The starting design was a nanobody of 123 residues set against an immunity protein 40 domain-containing protein from Bacillota. Its CDR2 ran alongside a target strand and reached the end of a neighbouring helix, while CDR3 covered an adjacent patch.

Target sequence, possibly one domain of the protein: MQDYIVLLGRAGLEYHDKKGIKYFVDSELCMGDEYDEYDYAIYVDSIKRMDSDRNLNNNEKIKIAEKVLFLCKKDGMKPQLFYDK

Starting nanobody: DVQLVESGGGLVQPGGSLRLSCAASGFTFSLNAMGWFRQAPGKEREFIGAITWNGSIRFYAVSEWGRFTISRDNSKNTLYLQMNSLRPEDTAVYYCAASSSYLSLFTYEASYWGQGTLVTVSS

Structure prediction before any mutation:
Amino acid sequence: MQDYIVLLGRAGLEYHDKKGIKYFVDSELCMGDEYDEYDYAIYVDSIKRMDSDRNLNNNEKIKIAEKVLFLCKKDGMKPQLFYDK
Amino acid sequence: DVQLVESGGGLVQPGGSLRLSCAASGFTFSLNAMGWFRQAPGKEREFIGAITWNGSIRFYAVSEWGRFTISRDNSKNTLYLQMNSLRPEDTAVYYCAASSSYLSLFTYEASYWGQGTLVTVSS
């Protein structure tokens, strides 16, 4: 089973891991010339497991963020992680 | 030399399903993001969804969520749109598009466009 990302509109994404667990990740498409260094913003502190009310710890959030970052980079996006949101 | 050819359109009853295909040639399919758009009579062309190079990221317009599924097969140079629970409001000409930058699909500035396939949803 392969992990993947689904985006609805231009804000927020669902990360679907290889076990079928879904995570919400606050994120934004960054359009316009002022975003030369990245075109997609990923907000690491926002990451939540969608089937649970439990907050993820920082290590768990970082692991999910790295998976999302990898998929985006592999598929031609210029993602950047942000930790203060 | 570049061609995007849509197929699979036709007449279908409300509630029905159709699978559209877009066959690509003349460019490197696996290095292009692909998108689906539609244009109903008297309306502007609207974005339906997009899919990145390897299919890892899939974008959908909010109105289409849950009914339409975008996919691609890079070994066949083909883009797909599975449409379920069709409604008369889905009647339109459906176009596929390709761009090396996925962002261009959101601004309707794709590098290549197909000629379109007509979908008619009518009882």

Numbering runs sequentially along each chain, with no antibody scheme. Binder Ser56, Arg58 and framework Tyr60 paired their backbones with target Ile5, Leu7 and Gly9, and binder Ile57 lay between strand and helix. Binder residues 52 to 56 surrounded target Asp75, and binder Tyr102 met target Leu29, Asp39 and Met77. All structures were computed, and every effect on binding was a judgement drawn from a model's assessment of the interface, not a measurement.

Round 1 made S56L, and the predicted effect was positive. Serine's hydrogen bond to target Lys74 gave way to leucine packing against Gln2, Leu71, Lys74 and Asp75, with the backbone bonds intact. Fuller coverage of the helix surface probably outweighed the lost polar contact. This variant became the working design.

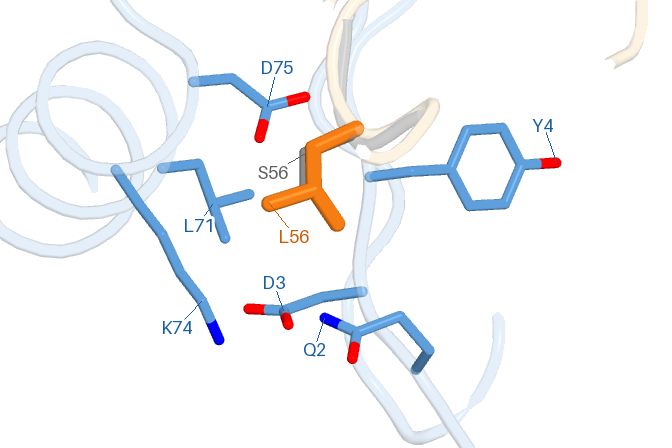
S56L, with the old side chain gray, the new one orange, and target residues including Gln2, Leu71 and Lys74 blue. These views use one predicted model apiece and draw its polar contacts as dashes; a bond that most other predictions lack is treated as absent in the text.

In round 2, T52N+G55Q+Y102S had a neutral predicted effect and was not kept. Binder Asn52 hydrogen-bonded to target Asp75 as threonine had, while Gln55 lost glycine's backbone bond to it. Binder Ser102 gave up the tyrosine's contacts with target Leu29, Asp39 and Met77, suggesting that the ring was dispensable in this combination.

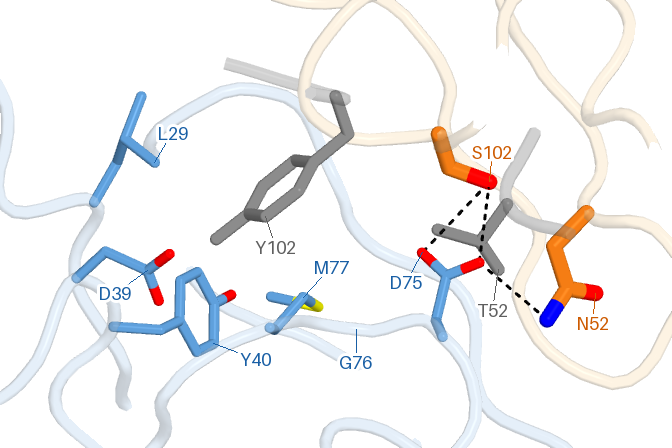
Y102S and T52N near target Leu29, Asp39, Asp75 and Met77.

Round 3 tested L56R, with a negative predicted effect. Arginine formed a salt bridge with target Asp3 and a hydrogen bond to its backbone, but lost leucine's packing on target Lys74. An exposed salt bridge competes with water, and may not have repaid the cost of ordering a flexible side chain here. Binder Leu56 stayed.

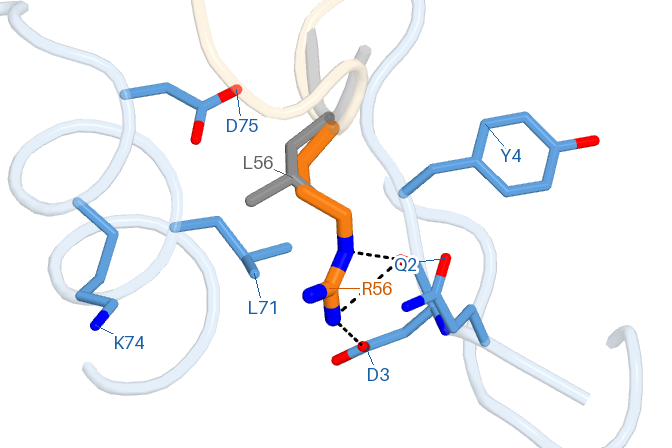
L56R beside target Asp3, Leu71 and Lys74.

For N54S+R58L in round 4, the predicted effect was positive. Binder Ser54 preserved asparagine's hydrogen bonds to target Asp75. Binder Leu58 kept the strand pairing and added target Val6 to arginine's packing on Tyr4. Leucine plausibly suited this nonpolar strand face, although neither edit was tested alone. Both entered the working design.

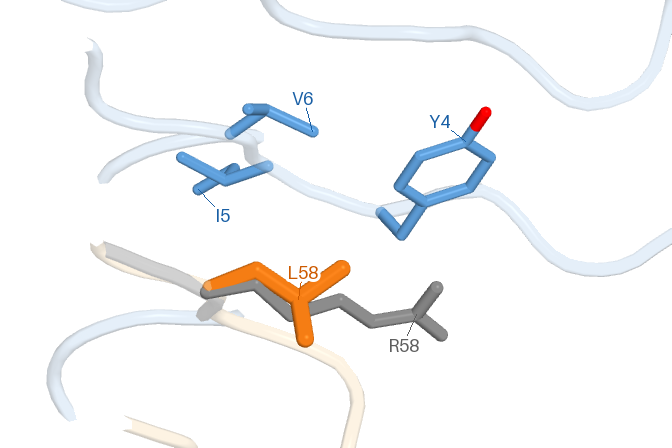
R58L against target Tyr4, Ile5 and Val6.

Round 5 introduced I57K, whose predicted effect was strongly negative. Isoleucine had nestled among target Ile5, Cys72 and Met77, whereas the lysine variant could not be placed reliably on the target. The likely cause was the cost of burying a charge in that hydrophobic pocket. The edit was dropped.

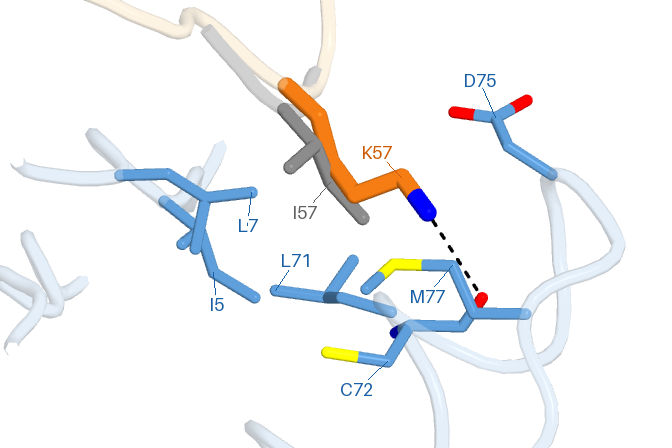
The I57K site with target Ile5, Cys72 and Met77.

S54G+F59E+Y102R, in round 6, had a large negative predicted effect and was discarded. Binder Gly54 lost the hydrogen bonds to target Asp75, and binder Glu59 left target Met77 while setting a charge against Leu7. Binder Arg102 formed a salt bridge with target Asp39 but approached the like charge of Lys78. Any of these changes could have contributed.

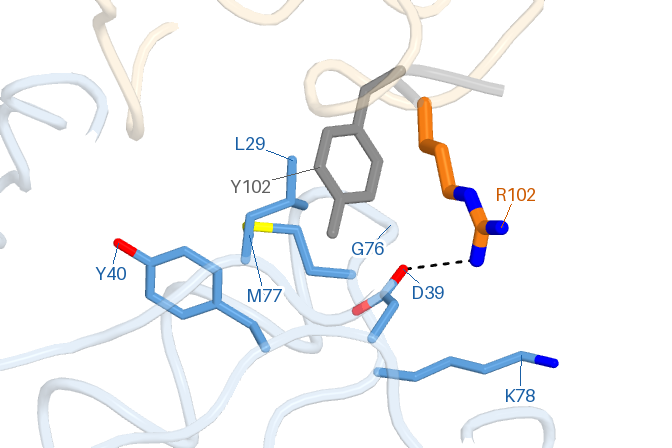
Y102R near target Asp39, Gly76 and Lys78.

Round 7 combined G55H+L58M+Y102D, and the predicted effect was strongly negative. No dependable binding geometry emerged, so contacts could not explain the result. Aspartate may have been repelled by target Asp39, formerly the tyrosine's hydrogen-bond partner, but the other edits could also have been responsible. None was retained.

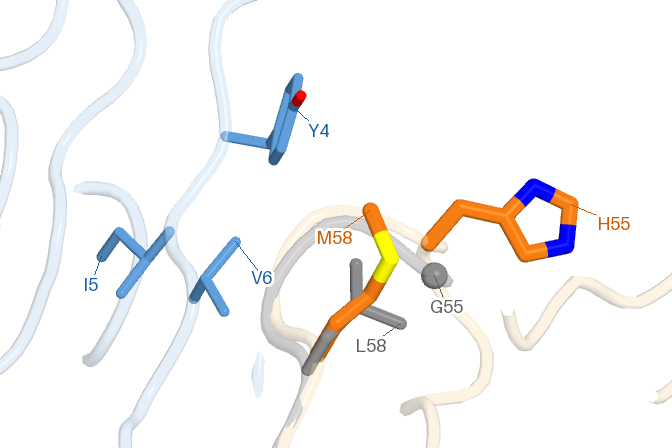
The L58M and G55H sites with target Tyr4, Ile5 and Val6.

With L58D+F59W+Y102G, round 8 gave a large negative predicted effect. Binder Asp58 maintained the backbone pairing but lost target Tyr4 and laid a carboxylate against Val6, probably a poor match. Binder Trp59 held target Leu7 without reaching Met77, and binder Gly102 made no lasting contact. The working design was unchanged.

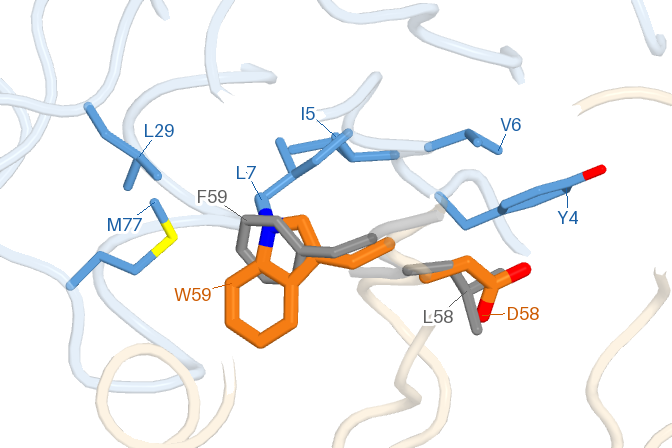
L58D and F59W beside target Tyr4, Val6, Leu7 and Met77.

The predicted effect of L56N+F59V+F106L in round 9 was strongly negative. Binder Asn56 gained a hydrogen bond to target Gln2. However, binder Val59 fell short of target Met77, and binder Leu106 only grazed the surface where phenylalanine had covered target Leu29 and Met31. Removing both rings may have cost too much nonpolar contact, and the variant was set aside.

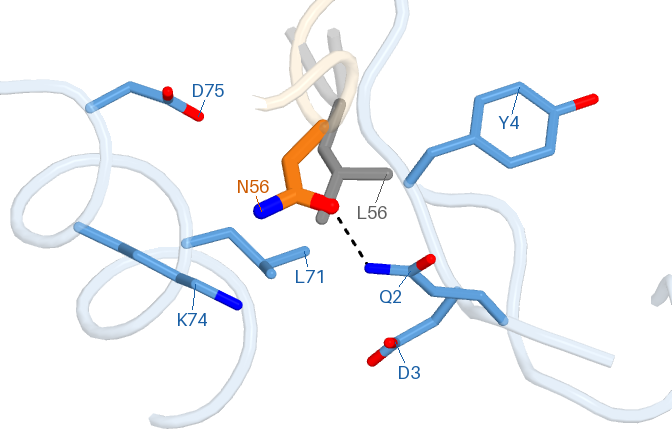
L56N near target Gln2, Tyr4 and Leu71.

Round 10 made T52S+L56R+Y102L, with a positive predicted effect. Binder Ser52 kept the hydrogen bond to target Asp75, and binder Arg56 again paired with target Asp3. Binder Leu102 made only glancing contact, while binder Ile57, Phe59 and Leu103 gained packing on target Leu7, Gly9 and Leu29, respectively. Since L56R alone had been unfavorable earlier, the gain presumably depended on its companions or on the round 4 edits. All three edits were carried forward.

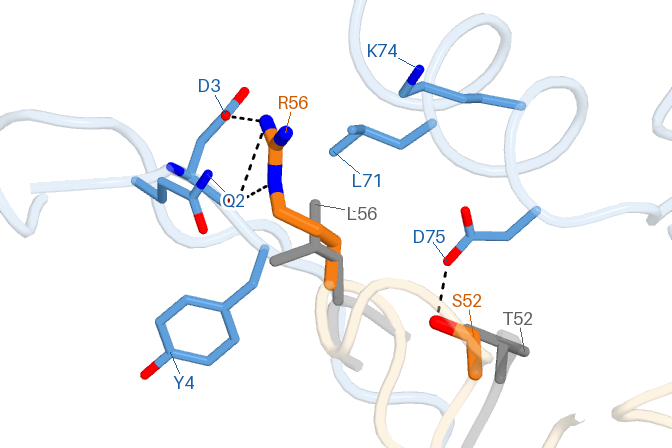
L56R and T52S with target Gln2, Asp3, Leu71 and Asp75.

In round 11, S52M produced a large negative predicted effect. Methionine still touched target Asp75 but could not replace serine's hydrogen bond, and binder Leu58 lost its packing on target Tyr4 and Val6. The site appeared to suit a compact polar residue, as threonine, asparagine and serine had all made that bond. Serine was retained.

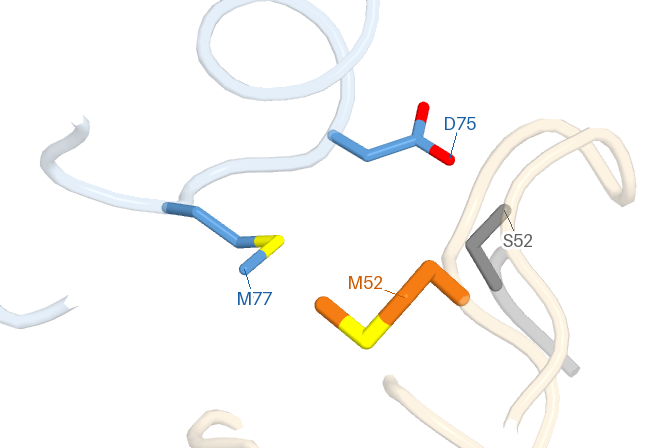
S52M beside target Asp75 and Met77.

Round 12 paired L103S+F106Y, and the predicted effect was strongly negative. Binder Leu103 had rested on target Leu29, Asp39 and Met77, whereas serine merely brushed Leu29. Binder Tyr106 stayed on target Arg10 and exchanged Leu29 for Met31. Uncovering the nonpolar patch around target Leu29 was a plausible cause, and the pair was dropped.

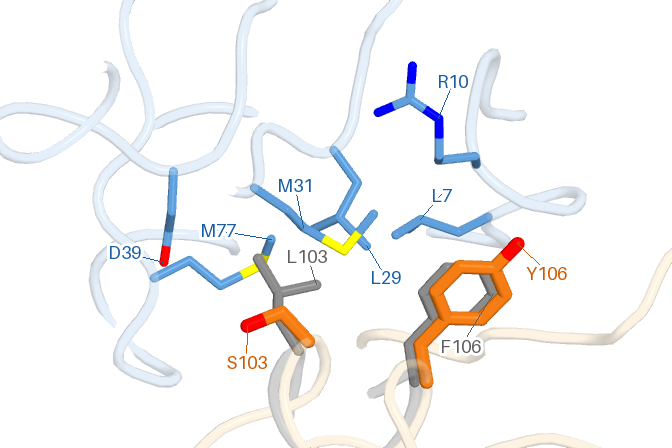
F106Y and L103S near target Arg10, Leu29, Met31 and Asp39.

S54G+R56W followed in round 13, with a large negative predicted effect. Glycine removed the hydrogen bond from binder position 54 to target Asp75. Tryptophan lay against target Gln2, Leu71 and Lys74 but lacked arginine's bonds to Asp3. The costs of these polar losses could not be separated, and neither edit was kept.

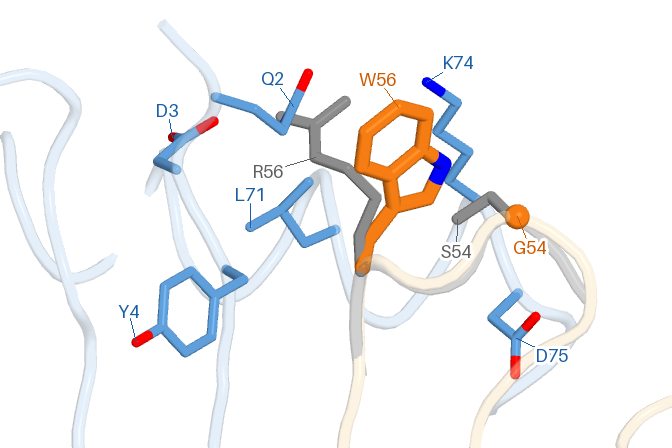
R56W and S54G with target Asp3, Leu71, Lys74 and Asp75.

For round 14, L103R+T107N, the predicted effect was strongly negative. Binder Arg103 hydrogen-bonded to the backbone of target Cys30 but left Met77, and binder Asn107 kept little of threonine's contact with target Met31. Farther away, binder Tyr60 lost its backbone bonds to target Leu7 and Gly9, suggesting that the CDR3 edits disturbed the strand pairing. Both were discarded.

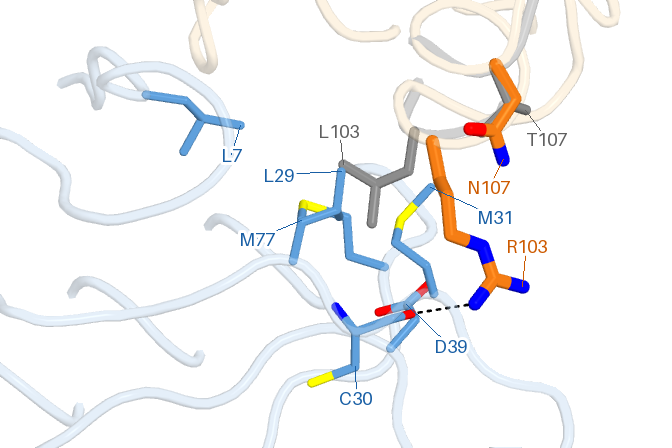
L103R and T107N beside target Leu29, Cys30, Met31 and Asp39.

Round 15 tested S54D, and the predicted effect was negligible. Aspartate traded serine's hydrogen bond to target Asp75 for a salt bridge with Lys74, while binder Ser52 also lost its bond to target Asp75. The new charge pair may have roughly offset those losses. The working design kept Ser54.

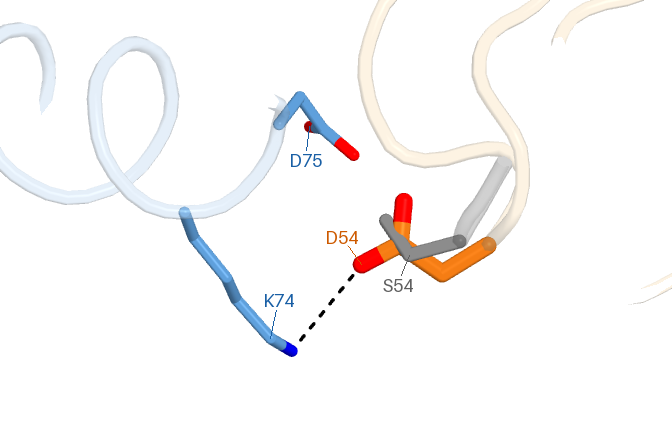
S54D next to target Lys74 and Asp75.

F106Y alone, in round 16, had a neutral predicted effect and was not adopted. Tyrosine covered target Arg10 and Leu29 just as phenylalanine had, with no new bond from its hydroxyl. This pointed to L103S, alone or in combination with the tyrosine, as the source of the loss in round 12.

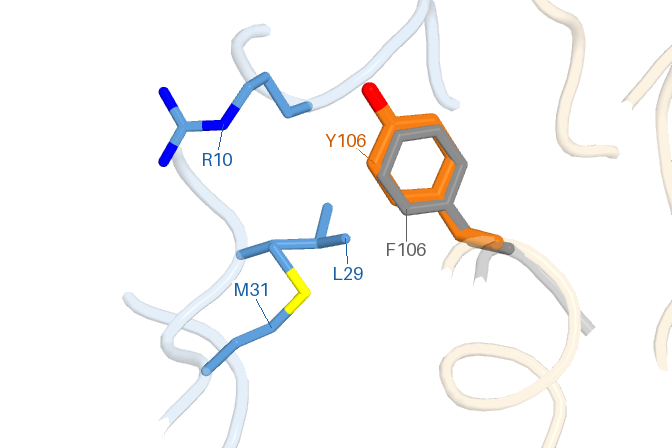
F106Y with target Arg10, Leu29 and Met31.

Round 17 introduced I57M+L102Y, which had a large negative predicted effect. Binder Met57 added target Asp75 and Met77 to isoleucine's contacts, and binder Tyr102 settled on target Leu7. Yet binder Leu58 and Tyr60 came away from target Val6, and Tyr60 lost its backbone bond to target Leu7. The longer side chains may have levered the paired strands apart. Neither edit was retained.

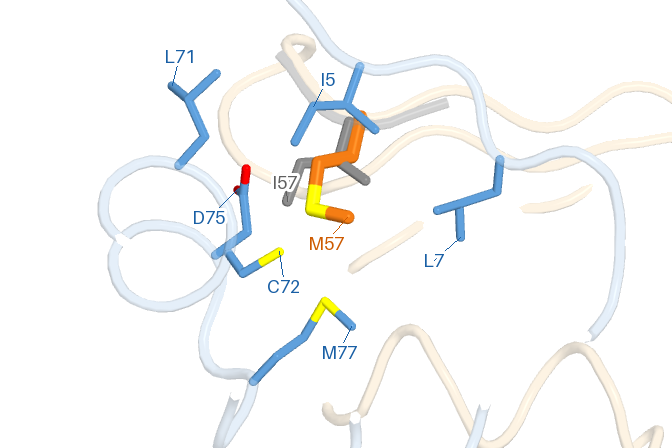
I57M among target Ile5, Leu7, Cys72 and Met77.

In round 18, the predicted effect of W53A+R56G+T107G was about neutral. The smaller residues shed packing on target Asp75, Gln2, Leu71 and Met31, along with the Asp3 salt bridge, but binder Gly56 still paired its backbone with target Ile5. Taken together, the three removed side chains apparently gave little net benefit. The working design stayed as it was.

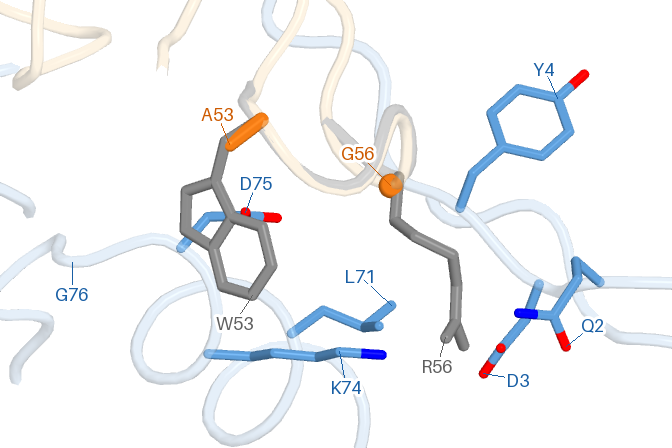
R56G and W53A near target Gln2, Asp3, Leu71 and Asp75.

Round 19 combined S52Y+F59L+T107D, with a strongly negative predicted effect. Binder Tyr52 lay on target Asp75 and Met77 without serine's hydrogen bond. Binder Leu59 kept phenylalanine's partners, and binder Asp107 gained a salt bridge with target Arg10, but binder Tyr60 lost its backbone bonds to target Leu7 and Gly9. Bulk at position 52 was a reasonable suspect given S52M, though it was not isolated here. The edits were dropped.

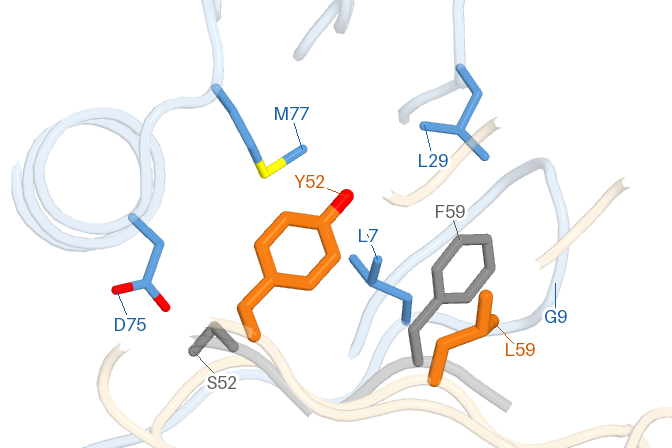
F59L and S52Y beside target Leu7, Gly9, Asp75 and Met77.

The best design overall was the one from round 10, which differed from the start by T52S+N54S+S56R+R58L+Y102L. The combined predicted effect was large and positive, and the interface was modelled with confidence.

Final nanobody: DVQLVESGGGLVQPGGSLRLSCAASGFTFSLNAMGWFRQAPGKEREFIGAISWSGRILFYAVSEWGRFTISRDNSKNTLYLQMNSLRPEDTAVYYCAASSSLLSLFTYEASYWGQGTLVTVSS

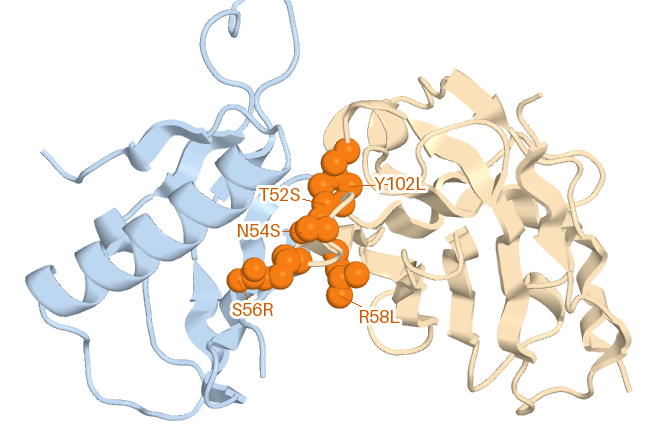
The whole final complex, with the target pale blue, the binder pale orange and side chains that differ from the start as orange spheres.

For this target, the predictions favored a binder that extended the exposed strand, pairing the backbones of binder positions 56, 58 and 60 with target Ile5, Leu7 and Gly9. Nonpolar side chains flanked that pairing. Binder Ile57 filled the pocket of target Ile5, Leu7 and Cys72, while binder Leu58, Tyr60 and Trp65 covered target Tyr4, Val6 and Leu8. Binder Phe59 lay on target Leu7, and every variant replacing it fared much worse, though always with other edits present.

Around target Asp75, the predictions favored small hydrogen-bond donors at binder positions 52 and 54, with aspartate tolerated at 54. Over target Leu29, they favored leucine at binder position 103 and accepted either phenylalanine or tyrosine at 106. The side chains at binder positions 53, 56, 102 and 107 could be trimmed in some combinations. The changes to avoid were a charge at 57 and bulk at 52 and, on the weaker evidence of combined edits, acids at 58 or 59, glycine at 54 and polar residues at 103. A new salt bridge was no reliable route to better predicted binding, and every variant recorded as losing backbone pairing at binder Tyr60 fell well behind the working design.